Student: What is the target, and where is the site?

Tutor: It is ribonuclease H from Zymomonas mobilis subsp. mobilis. The site spans helices, a neighboring strand and nearby loops. All structures and outcomes here are computed, not measured.

Student: The target sequence is: MPDSSTQDKIVMIATDGACKGNPGFGGWGALLRYQGHEKAISGSENPTTNNRMELQAVIEALSCLKKPCQIELSTDSKYVMDGLTRWIHGWQKNGWLTAAKKPVKNADLWKQLLALTRQHDIAWKWVKGHAGHPDNERADQLASDAAIALMQQEKA

The starting minibinder, of 86 residues, is: MRMEEYLASPEMRRFRRLYRALGDDPRIDGVLSLLAAEFRSEVDAELVADHLRRRFGIRASRAEIRRRFRRARRELSEYGYEAAYQ

Predicted starting complex, target first:
Amino acid sequence: MPDSSTQDKIVMIATDGACKGNPGFGGWGALLRYQGHEKAISGSENPTTNNRMELQAVIEALSCLKKPCQIELSTDSKYVMDGLTRWIHGWQKNGWLTAAKKPVKNADLWKQLLALTRQHDIAWKWVKGHAGHPDNERADQLASDAAIALMQQEKA
Amino acid sequence: MRMEEYLASPEMRRFRRLYRALGDDPRIDGVLSLLAAEFRSEVDAELVADHLRRRFGIRASRAEIRRRFRRARRELSEYGYEAAYQ
């Protein structure tokens, strides 16, 4: 018998970012699943960094949603998880500045992410990279493919 | 505000709910980052250990709590956040 209630109302999201070099050709990817439907999105940027692409993937996935949702979002990015769990609270209180009074690196993306996290009910899941998490492996492939495609276009 | 009162606050409850699927380490670090951002005092490690056990189901020693709090405090006041991750 189908279990139709709570699980059917949760949007499952997997995200990943990739970058060839630092800075370099970057890609981001996300896979969204809802009520038996699937959506894959990706994009690219040059020059960028891996950490910017990891943030961008989450931002773009959440931005796809047209209304407040219940979300389970998985990422293998320690940077994203450490920022959300350790750093962002202090950054908000200190005006998004480092001790040297310079803007926190990637503050533009962190501010966007924070605003989006307040619009939804998100359960964050950290997954270990290369540990057999199919949706995250697909998101990784989307990100890698996008970066490679941009690199090939610009090399020509 | 007293540290005990902050641990019972809506902000702490929102954190627990928001990060419910995380492992022990990120949740410990999150609680301590919230405290480091809110208070200038030393951490009450016994109070935090009890809070983690009762509210999060996490066991952490007082020494571990003090160590992680000092790291959280340092990260707030120093450059270092981005240097470790690019």
């Amino acid at each position: 018998m189908p279990d139709s209630s709570t699980q059917d109302k949760i949007v499952m999201i997997a995200t990943d970012g990739a970058c060839k070099g630092n800075p370099g050709f970057g890609g981001w990817g996300a896979l969204l699943r809802y009520q038996g439907h699937e959506k894959a999105i990706s994009g690219s940027e040059n020059p960028t960094t891996n950490n910017r692409m990891e943030l961008q993937a989450v931002i773009e996935a959440l931005s796809c949603l047209k209304k407040p949702c219940q979300i389970e979002l998985s990422t293998d990015s320690k940077y994203v998880m450490d920022g959300l769990t350790r750093w962002i609270h202090g950054w908000q209180k200190n005006g998004w500045l480092t001790a040297a009074k310079k803007p926190v690196k990637n503050a533009d993306l962190w501010k966007q992410l924070l605003a989006l996290t307040r619009q939804h009910d998100i359960a964050w899941k950290w997954v270990k990279g290369h540990a057999g998490h199919p949706d995250n492996e697909r998101a990784d492939q989307l990100a890698s493919d996008a970066a490679i495609a941009l690199m090939q276009q610009e090399k020509a | 505000m007293r540290m005990e009162e902050y641990l019972a606050s809506p902000e702490m409850r929102r954190f627990r709910r928001l990060y419910r699927a995380l492992g022990d380490d990120p949740r410990i670090d999150g609680v301590l980052s919230l405290l480091a951002a809110e208070f200038r005092s030393e951490v009450d490690a016994e109070l935090v250990a009890d809070h983690l056990r009762r509210r999060f189901g996490i066991r952490a020693s007082r020494a571990e709590i003090r160590r992680r709090f000092r790291r959280a405090r340092r990260e707030l006041s120093e450059y270092g956040y981005e240097a470790a991750y690019q």

What does L18V do to the binder?

Tutor: The start has no reliable placement on the target, so L18 has no assignable contacts. The mutation is disfavored by the calculation. The variant cannot be placed either, leaving no contacts to explain why.

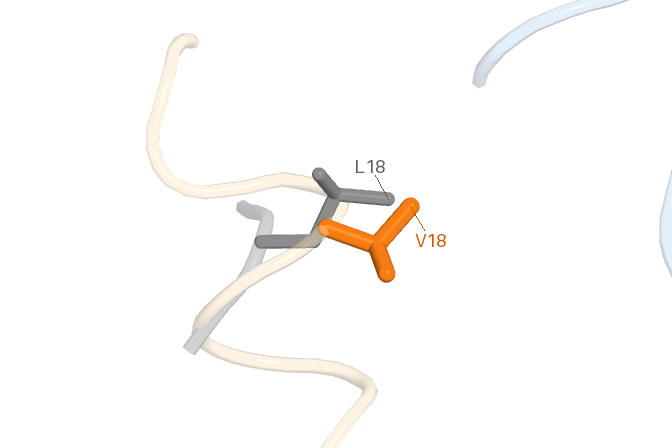
L18V, with the old binder overlaid on the new pose and no target residue near enough to draw; close-ups show old side chains gray, new ones orange and target residues blue. In every panel, a dashed line is a polar contact in that particular model; only those that persist from model to model count as bonds in the text.

Student: And L18V+P26M?

Tutor: Again, neither old residue has defined contacts. This pair is strongly favored and becomes the running best. V18 rests against target I122 and W124, making a backbone-to-backbone hydrogen bond with the latter, while M26 meets target W126. Since L18V alone is disfavored, P26M makes the difference, probably by freeing a helix of proline and giving the tryptophan a flexible, nonpolar partner.

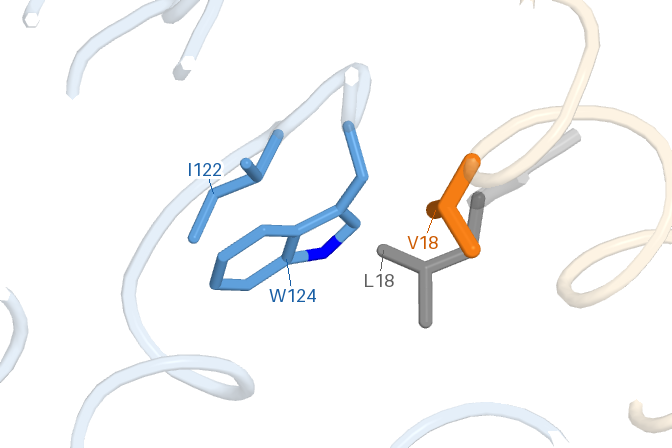
L18V beside target I122 and W124.

Student: Building on that, what about F15Y+A60P?

Tutor: F15 leans on target T85; A60, in a loop, has no lasting contact. The pair is predicted to be very damaging. Y15 hydrogen-bonds to target H89 instead, and V18 loses its backbone bond. The hydroxyl may pull the interface out of register, though the proline could also be responsible.

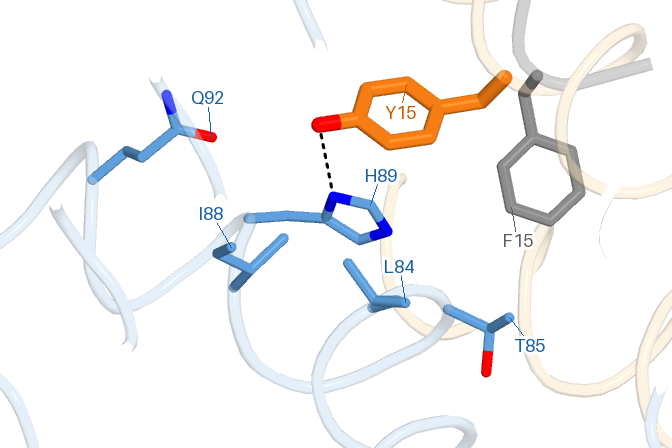
F15Y with target T85, H89 and their neighbors.

Student: How does S77E fare?

Tutor: S77, in helix 5, only grazes target A99. The calculation is indifferent, so the running best stays. Glutamate grazes the same residue, suggesting a peripheral position.

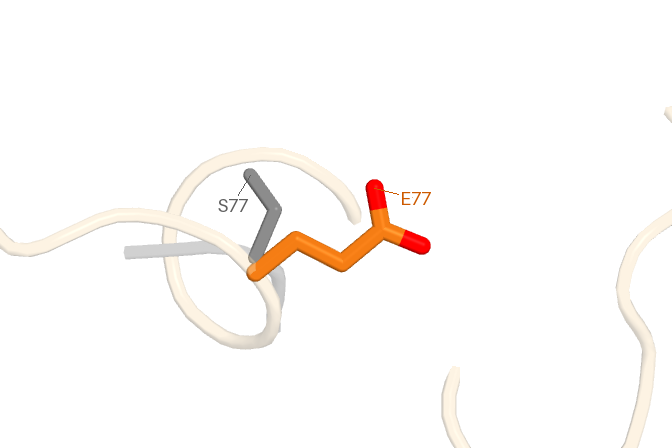
S77E, with no target residue near enough to draw.

Student: What about Y6L+P10G+V18L?

Tutor: Y6 and P10 have no steady partners, while V18 holds target I122 and W124. The calculation strongly disfavors this variant. L18 keeps those contacts, but the binder shifts and Y19 leaves target M81. Leucine's bulk or glycine's flexibility might be the cause.

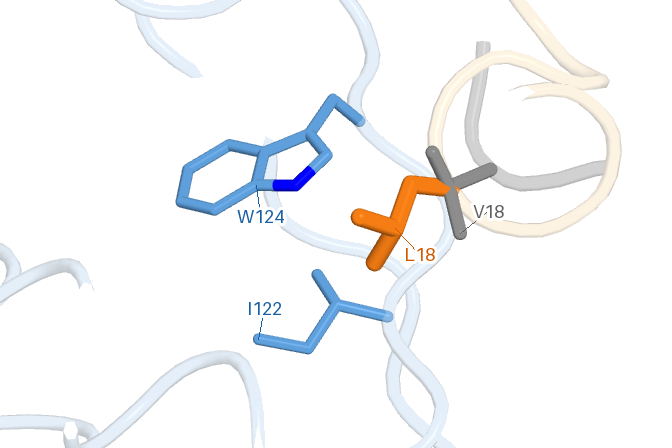
V18L against target I122 and W124.

Student: And L34F+Y81W+Y85I?

Tutor: L34 touches target H89, and Y81 has no stable contact. Y85 lies against target Y79 and W87 and hydrogen-bonds to target D82 and, through its backbone, N51. Severe damage is predicted, with no dependable placement left. The larger rings may crowd the interface, but no mutation can be singled out.

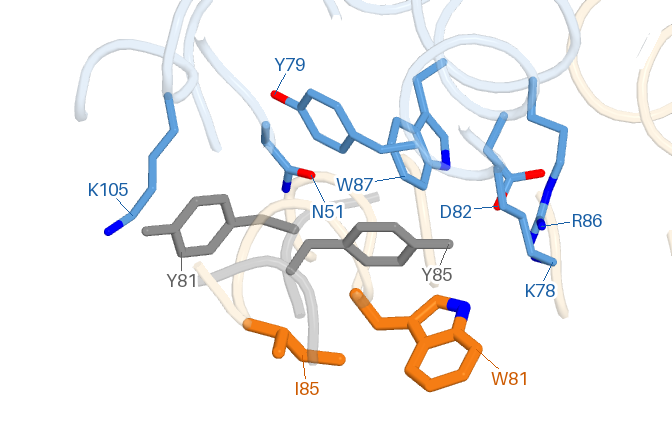
Y85I and Y81W amid target residues including Y79, D82 and W87.

Student: What happens with Y19F+M26P?

Tutor: Y19, in helix 2, nestles among target M81, L84, T85 and W124, hydrogen-bonding to the backbone of that leucine. M26 covers target W126. The pair is heavily disfavored, and the binder's placement becomes uncertain. Proline is the likelier culprit, since the earlier designs with P26 also lack a clear placement.

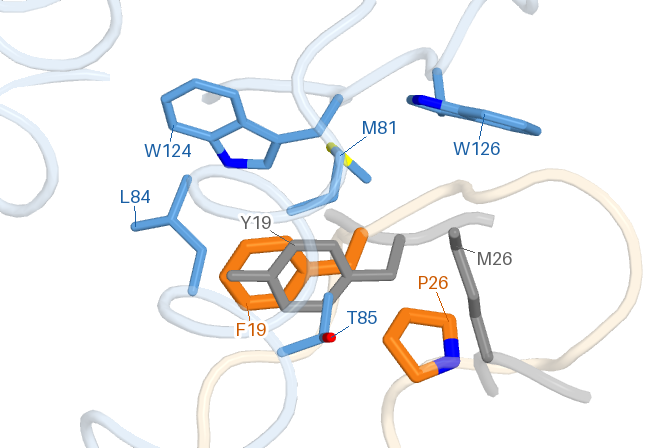
Y19F+M26P with target M81, L84, T85, W124 and W126.

Student: How about G80F?

Tutor: G80, in helix 6, makes no consistent contact. The mutation is predicted to be damaging. F80 reaches target R86 and W87, but other contacts go, including that of A37 with target K93. The ring may fit only by displacing its neighbors.

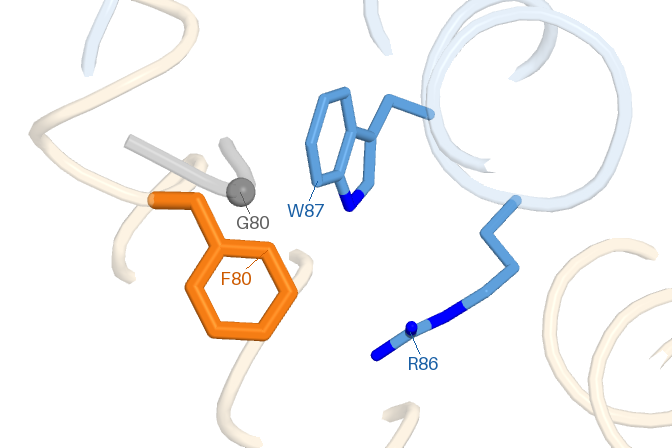
G80F beside target R86 and W87.

Student: And I28E+S77A+A83E?

Tutor: Of these, only S77 brushes the target, at A99. The set is predicted to be tolerated, without gain, and is not kept. A77 brushes the same spot and neither glutamate engages the target, which may explain the indifference.

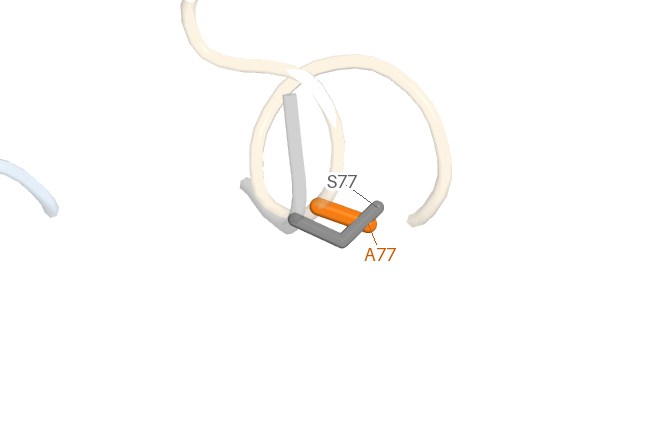
S77A, with no target residue within drawing range.

Student: What does E75Q do?

Tutor: E75, in helix 5, forms a salt bridge with target R86. The prediction is about level, so glutamate stays. Q75 hydrogen-bonds to the same arginine, suggesting that a neutral polar partner suffices.

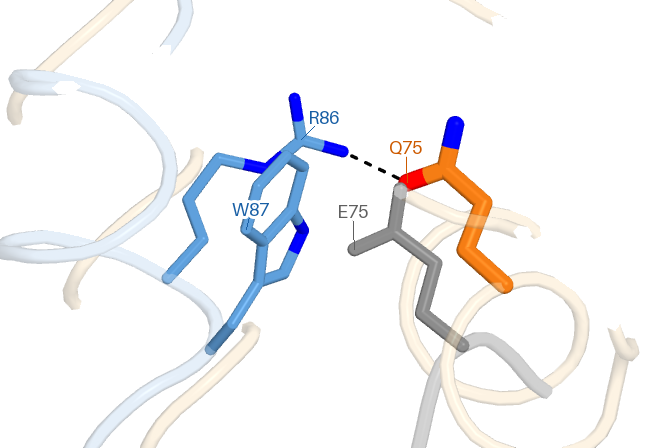
E75Q near target R86 and W87.

Student: And Y19M?

Tutor: Y19 occupies the patch formed by target M81, L84, T85 and W124. The calculation disfavors the swap. M19 retains only target T85, the binder shifts, and V18's backbone bond disappears. A flexible chain apparently fills this patch less well than a broad ring.

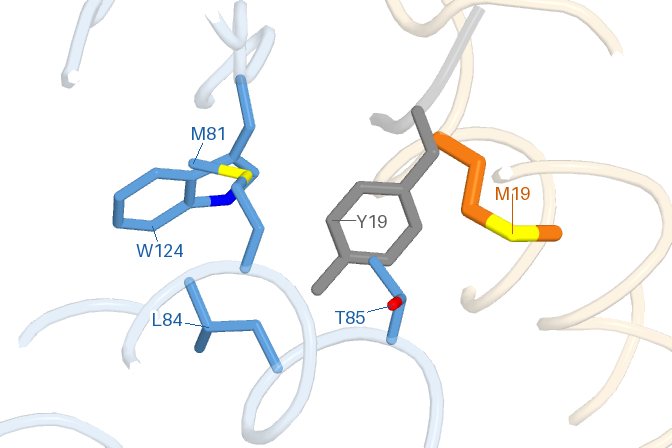
Y19M among target M81, L84, T85 and W124.

Student: What about Y85N?

Tutor: Y85, near the binder's end, contacts target N51, Y79, D82 and W87. The mutation is predicted to be advantageous and joins the running best. N85 merely skims target K105, while M26 gains target M81. The contacts do not readily explain this, since that gain also appears in variants that are not favored.

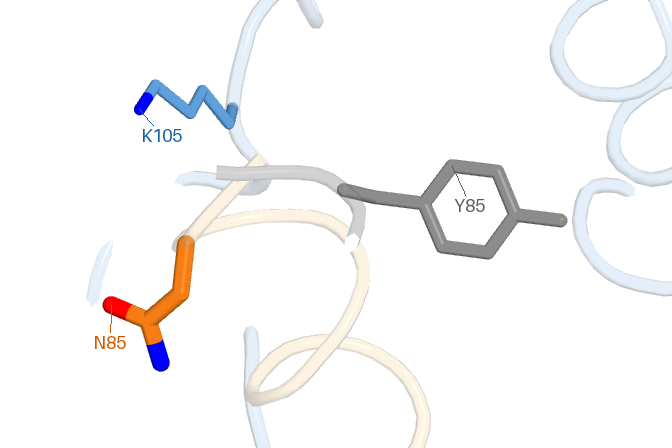
Y85N near target K105, with the old binder overlaid on the new pose.

Student: From there, how does L34Q fare?

Tutor: L34, in helix 3, sits against target H89. Glutamine is predicted to be neutral and is not carried forward. It keeps that contact, so the histidine seems to accept polar and nonpolar neighbors alike.

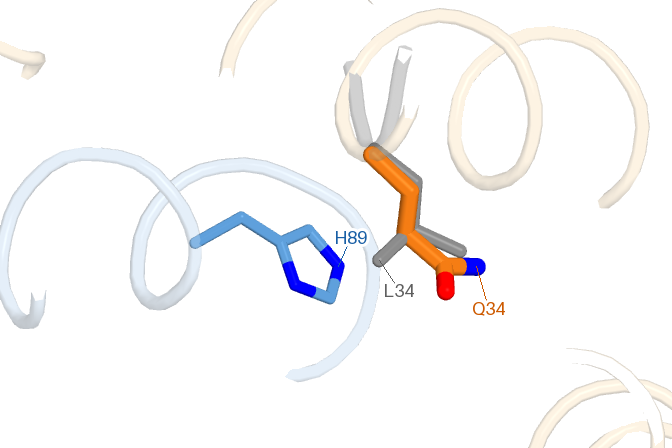
L34Q against target H89.

Student: And Y19F+L34M+G80A?

Tutor: Y19 fills its patch and bonds to the backbone of target L84, L34 meets target H89, and G80 now grazes target W91 and T98. The calculation favors the trio, making it the running best. F19 keeps the packing without the hydrogen bond, M34 stays on target H89, and A80 has no steady contact. The ring seems to matter more than the hydroxyl, and alanine may steady its helix, but the credit cannot be divided.

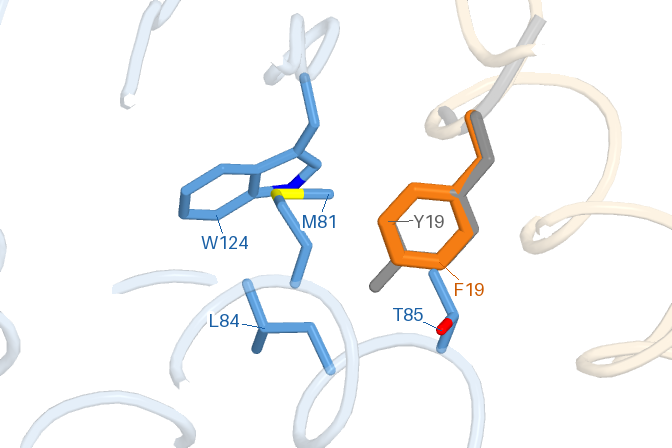
Y19F among target M81, L84, T85 and W124.

Student: Which design is best overall?

Tutor: The one carrying L18V+Y19F+P26M+L34M+G80A+Y85N, which is strongly favored over the start and has a confidently predicted interface.

Its sequence is: MRMEEYLASPEMRRFRRVFRALGDDMRIDGVLSMLAAEFRSEVDAELVADHLRRRFGIRASRAEIRRRFRRARRELSEYAYEAANQ

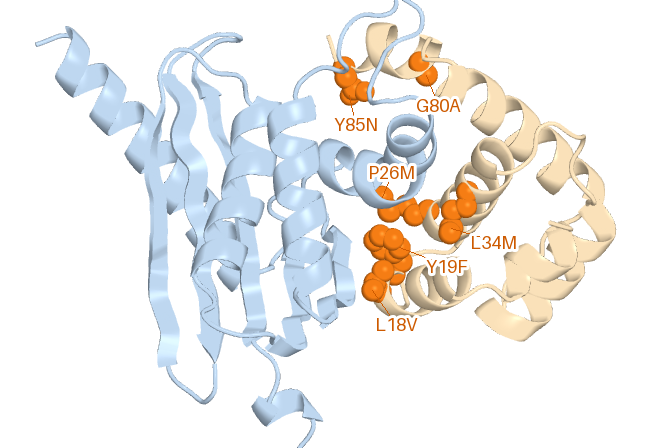
The whole final complex, target pale blue and binder pale orange, with side chains that differ from the start as orange spheres.

Student: So what does this target want from a binder?

Tutor: The predictions favor a nonpolar center: a compact valine at 18, backbone-bonded to target W124; an aromatic ring at 19 against target M81, L84, T85 and W124; and methionine at 26 against target M81 and W126. Binder F15 and L22 extend that packing.

Around it they favor polar partners, with binder R17, E38 and E75 pairing with target D121, K93 and R86 respectively, although only 75 is varied, and glutamine serves there too. Binder position 34 accepts leucine, glutamine or methionine, and 85 does better with asparagine than tyrosine.

They argue against proline at 26, methionine at 19 and a bulky ring at 80. Tyrosine at 15 and phenylalanine at 34 are also suspect, though seen only alongside other mutations.